A tryptophan set in a β-strand is the landmark of this site, with tyrosines and aliphatic side chains on the surrounding strands and a proline in a short helix nearby. The target is a cupin domain protein from Alphaproteobacteria, annotated as an (S)-ureidoglycine aminohydrolase, and the binder was a helical minibinder of 64 residues. All the structures and outcomes here are model predictions, and none comes from an experiment.

Target sequence: MTCLKKIDHDPASPPESSKALPGRLIAGDPSYLTWALDRSREGATDGPVRTGIWEATPGETVSIKGDSFEFCHILSGRIELTEDGQAPVTFRGGDSFIMKPGFRGVWKTLETVRKIYVIVG

Starting binder: NNGLTKEERISEIVKELAASFRGQHAPLLAKEAKKIIREVLSKEFPVNDEIVDSAFEELRRLLQ

Modelled complex:
């Protein structure tokens, strides 16, 4: 099945580990695990479509989307997401949200969070 | 310097930066990225614009 792909929420493949970008860290010492599970280039009009699983430990960083669109579904954990100039919003396991192109704000991981994401562009 | 040449150590640093860009789902904005590269590399090496530009091109390639 070349066009149907299951996204396991606890993938067996090893993730890529990383830390916050210099200059974007606000508080804590968060660590990130990324399972980049799919990158579809065919048929995409606005650039690649990236799908994966991601995990972050507690910490606070600047979040900037630029021209990208991101859909997130929180599998577990808890965050507070604050767009510049707006009130903070809490998301936890079971919640979904999007960050549209132009989003700039603060991502604060309160409890280790795991999400499934889809990024366009 | 764990027996690495300057070029090898710079490549290592660029790979680490690429992982952080991927993990934060961060767009590659040239001015910001070059500022980050200069800041990080200058902690270990004298840097000039040629070094920063070369590291940026490698970072861009890794993120494509």

In the starting model, binder residues 19 to 24, at the end of the first helix, lay against the target's E16, K19, A20, L21, Y32 and W54. The following loop reached the target's W54, Y117, I119, I64 and K65. From the second helix, binder E32 paired with target R24, while I36 and V40 rested on target P22. Each variant was made from the template, meaning the best design so far, and its changes were kept only if it improved on that template.

The first variant was H25→W, replacing a binder loop histidine that lay against the target's W54, Y117 and I119. Predicted binding fell far below the template's. The complex could no longer be modelled with confidence, so I can only infer that the indole was too bulky for the space the imidazole had occupied.

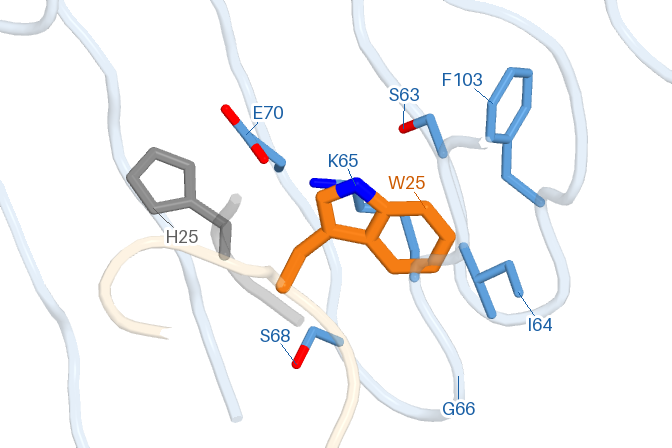
H25→W laid onto the template's pose near target K65, E70 and F103, with the old side chain in gray, the new one in orange and target residues in blue. Dashes in these pictures mark polar contacts in a single prediction; the discussion ignores those that don't recur across predictions.

R22→A removed the arginine in the binder's first helix that formed a salt bridge with target E16. After this change, the binder showed a predicted loss of affinity. Alanine held no steady contact with the target, and a new backbone hydrogen bond from binder H25 to target K65 did not compensate. The lost charge pair is the likely cause.

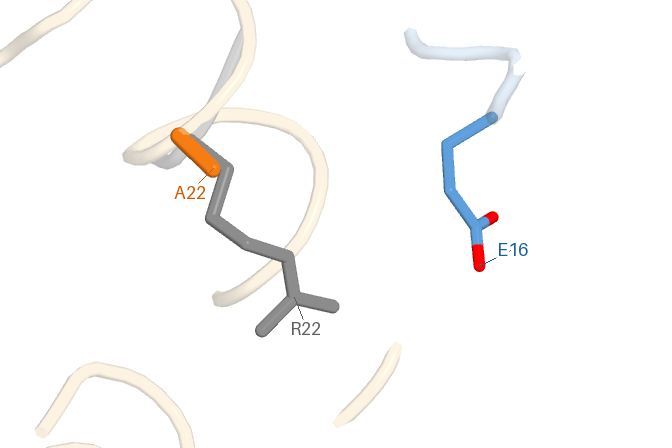
R22→A beside target E16.

F21→G took away the binder phenylalanine resting on target L21. Carrying it, the binder was predicted to interact much more weakly than the template, and no reliable pose emerged. Glycine offers no side chain to pack and also loosens a helix, which may have unsettled the segment that presents so much of the interface.

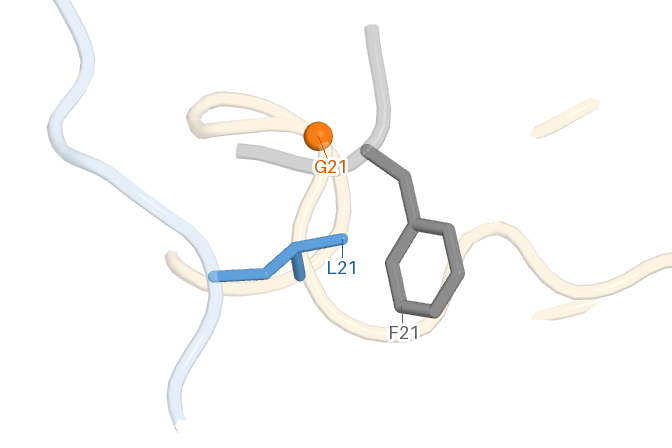
F21→G laid onto the template's pose, with target L21.

A19→E put a carboxylate where a binder methyl group had touched target E16. Computed binding went down. The new glutamate sat close to E16, and repulsion between the two acids is the natural explanation.

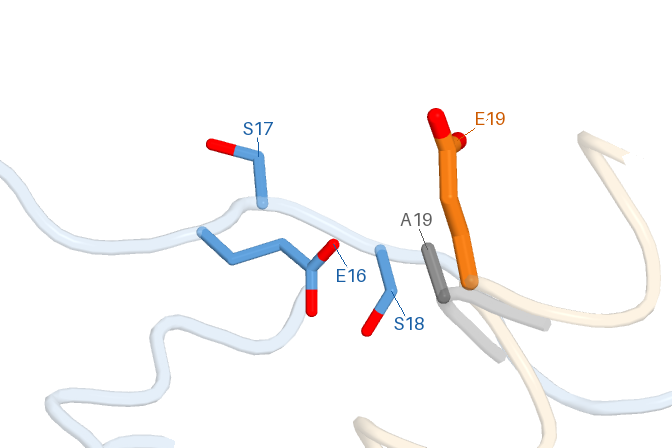
A19→E with target E16, S17 and S18.

R22→Y exchanged the binder's salt-bridge partner for target E16 for an aromatic residue. The expected affinity was lower than the template's, and the binder's placement became uncertain. Tyrosine can donate a hydrogen bond but, like alanine, has no positive charge, which is probably what this position needed.

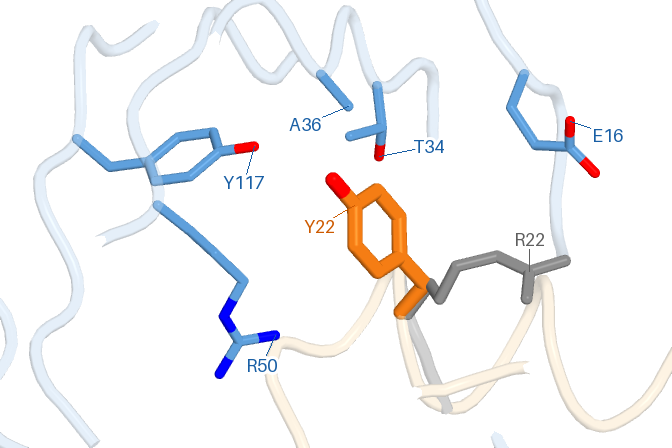
R22→Y with target E16, T34, R50 and Y117.

F21→T put a small, branched side chain in place of the binder ring that lay on target L21. The modelled interaction roughly matched the template's, and the phenylalanine stayed. Threonine only grazed L21, while binder H25 gained a backbone hydrogen bond to target K65 and binder P27 came to rest on target G66. The ring was evidently dispensable, perhaps because the loop made up the difference, so glycine's problem may have lain more in the backbone.

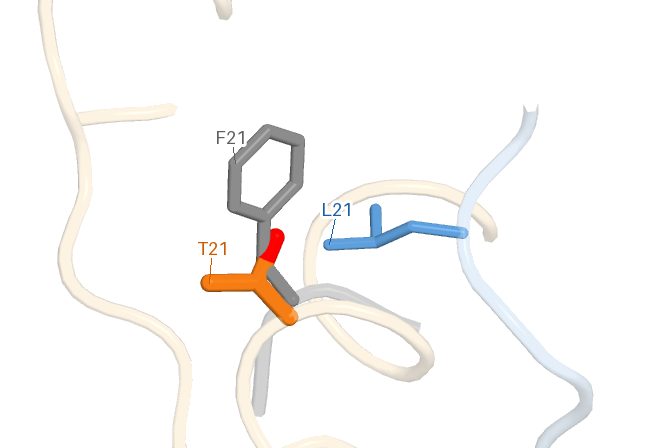
F21→T beside target L21.

H25→E placed an acid at the binder position that contacted target W54, Y117 and I119. Predicted binding was about level, leaving the template unchanged. Glutamate kept the contact with I119 and formed a salt bridge with target R50, but gave up the aromatic neighbours. It looks like an even trade of ring packing for a charge pair.

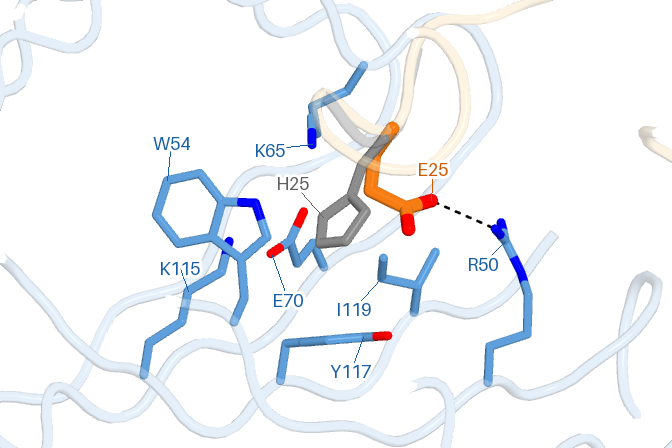
H25→E among target R50, W54, Y117 and I119.

A19→S/F21→M/R22→K altered the binder's first helix, where A19 and R22 had met target E16 and F21 had met target L21. The predicted loss of affinity was large, and the model gave no dependable pose. Each substitution is fairly mild, and lysine even keeps the charge, but their effects cannot be separated here.

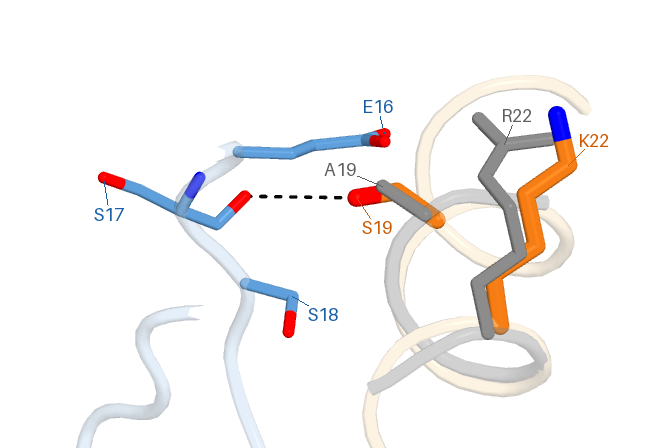
A19→S and R22→K with target E16, S17 and S18.

A26→L/P27→Y/Q64→L changed two neighbouring loop residues and the binder's C-terminus. A26 had brushed target L21 and R24, P27 had rested on target I64 and K65, and Q64 had only just reached target R39. With these changes, the computed interaction was weaker than the template's, and the pose was uncertain. Added bulk or the loss of proline's rigidity could have disturbed the loop, though no single change can be blamed.

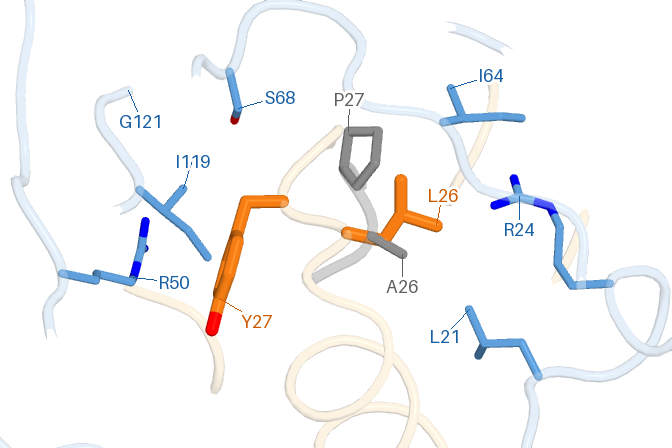
P27→Y and A26→L with target L21, R24, I64 and I119.

V40→I added a carbon to a side chain of the binder's second helix that lay on target P22. Modelled binding was essentially flat, so valine was retained. Despite its size, isoleucine made only glancing contact with P22, and binder Q64 picked up a backbone hydrogen bond to target R39. The extra carbon seems to have found nothing useful to fill.

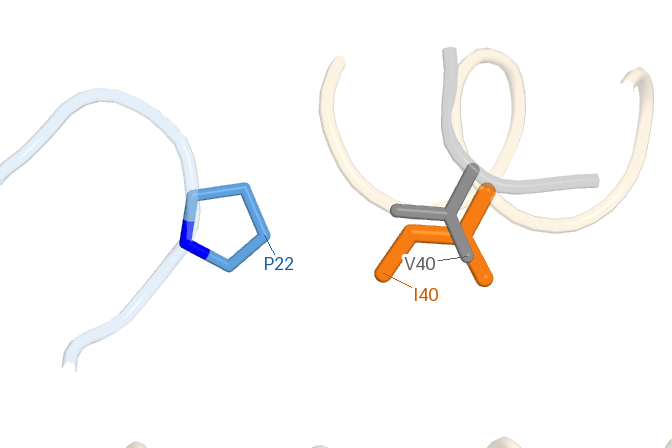
V40→I beside target P22.

G23→K introduced a long, charged side chain at a binder glycine whose backbone was hydrogen-bonded to target W54. Predicted affinity dropped steeply relative to the template, and the binder could not be placed with confidence. With the backbone so close to the target, there was probably little room for lysine or for the water its charge requires.

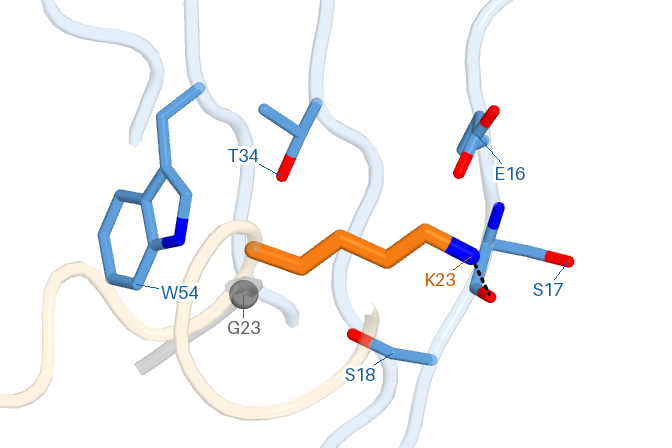
G23→K with target E16, S18, T34 and W54.

G23→A added a methyl group to that same binder glycine, the hydrogen-bond partner of target W54. Carrying it, the binder formed a stronger predicted interaction, and this variant became the template. Alanine kept the hydrogen bond and packed against target Y32, although binder H25 lost its contact with W54. A methyl apparently fitted a small space beside the tyrosine, and alanine also suits a helix better than glycine does.

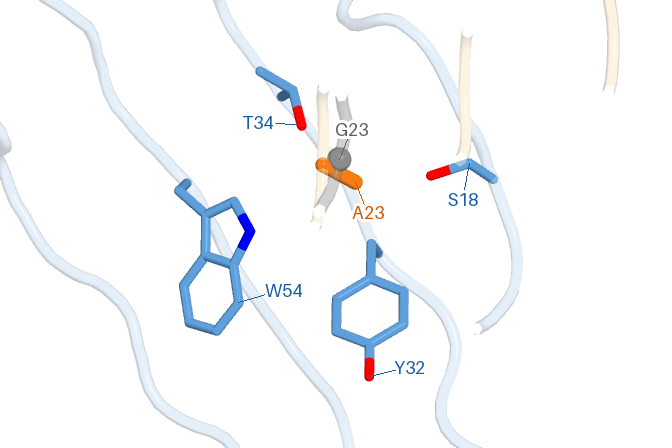
G23→A with target S18, Y32, T34 and W54.

F21→Y/Q24→M/I36→T came next. In the template, binder F21 and Q24 both lay on target L21, Q24 also hydrogen-bonded to its backbone, and I36 touched target P22. Computed binding went up, and all three changes were carried forward. Y21 stayed on L21 and T36 on P22, while binder L17 lost contact with P22. M24 gave up the hydrogen bond but spread across target A20, L21, R24 and T61. A flexible, nonpolar side chain plausibly suits that patch, but the gain belongs to the three changes together.

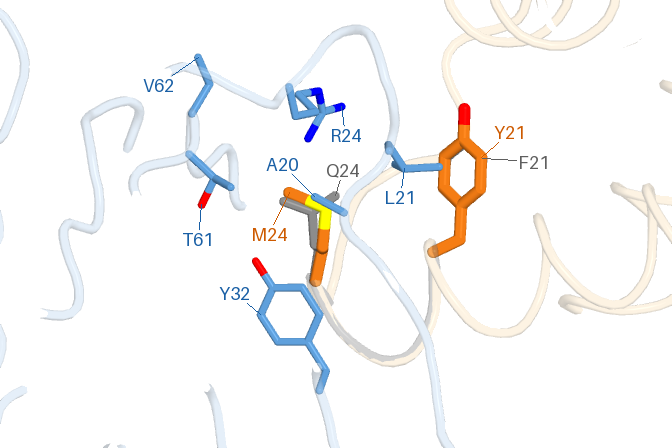
Q24→M and F21→Y with target A20, L21, R24, Y32 and T61.

Y21→D/A23→W/P27→L replaced the binder's contacts with target L21, with Y32 and W54, and with I64, respectively. These changes brought a large predicted loss of affinity and left no trustworthy pose. Tryptophan in the tight space at position 23 is a reasonable suspect, given the lysine result, but an acid facing leucine or a loop without its proline could also have contributed.

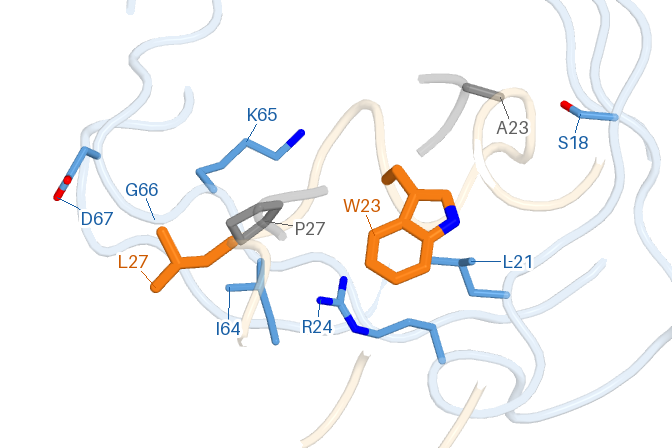
P27→L and A23→W laid onto the template's pose, with target S18, L21, I64 and K65.

E39→A shortened a glutamate in the binder's second helix that had only skimmed target P22. The modelled interaction was stronger than the template's, and the change was kept. Alanine made no steady contact with the target, so the contacts do not explain the gain. Removing a charge from the edge of a nonpolar patch, or steadying the helix, might account for it.

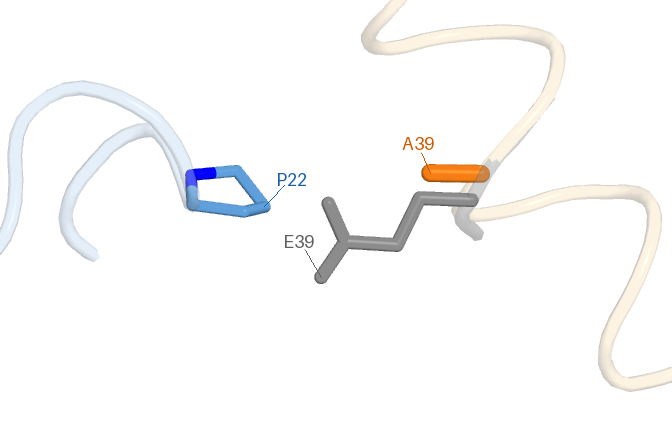
E39→A near target P22.

A26→V enlarged the binder loop alanine that lightly touched target L21, R24 and I64. Predicted binding went down against the template. Valine packed more closely on L21 and R24, but binder P27 lost its contact with target I64. The branched side chain probably gained its own contacts by displacing the loop.

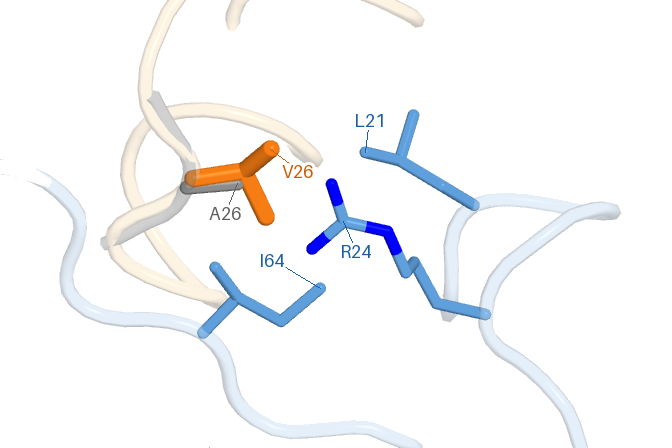
A26→V with target L21, R24 and I64.

E7→S/A26→V/K34→R combined that same replacement of the lightly touching alanine with changes at two binder helix positions that had no steady target contact. The expected affinity fell far below the template's. S7 and R34 still held no steady contact, and V26 packed on target R24. Binder M24 gained target Y32, while binder H25 lost a hydrogen bond to target E70. The drop exceeded that of valine alone, suggesting an indirect effect of one or both of the other changes.

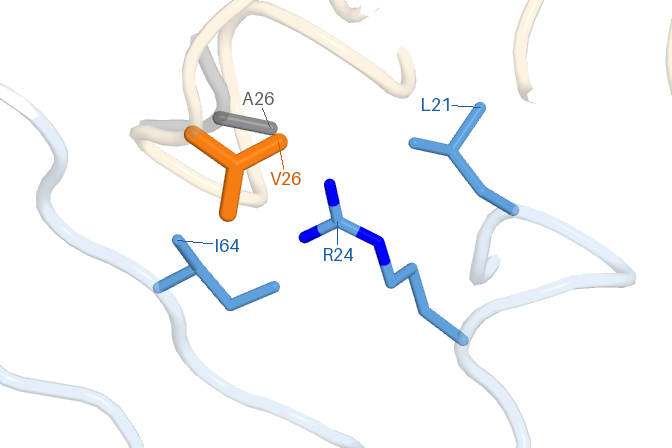
A26→V, as modelled in this variant, with target L21, R24 and I64.

The best design overall therefore carried F21→Y/G23→A/Q24→M/I36→T/E39→A. It was predicted to bind far better than the starting binder, with a confidently modelled interface.

Final binder: NNGLTKEERISEIVKELAASYRAMHAPLLAKEAKKTIRAVLSKEFPVNDEIVDSAFEELRRLLQ

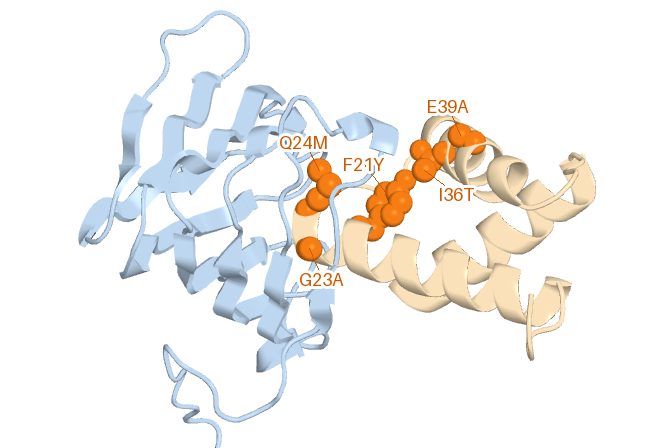
The final complex, with the target in pale blue, the binder in pale orange and the side chains that differ from the start as orange spheres.

For this target, the predictions favor an interface carried by the end of the binder's first helix and the loop after it. Facing target E16, they favor arginine at binder position 22 and a small, uncharged residue at 19. At 23 they favor alanine, which touches target Y32 while keeping the backbone hydrogen bond to W54. Position 21 accepts an aromatic residue or threonine beside target L21, and methionine at 24 covers the neighbouring patch, though it was only tested with other changes. In the loop, histidine at 25 meets target E70, Y117 and I119, with glutamate a workable alternative, and alanine at 26 lets P27 rest on target I64.

The best model also retained binder S20 hydrogen-bonded to the backbone of target K19 and binder E32 paired with target R24, neither of which was varied. Near target P22 it had threonine at 36 and alanine at 39. The predictions argue against an acid at binder position 19, glycine at 21, loss of the charge at 22, and larger side chains crowded into 23, 25 or 26.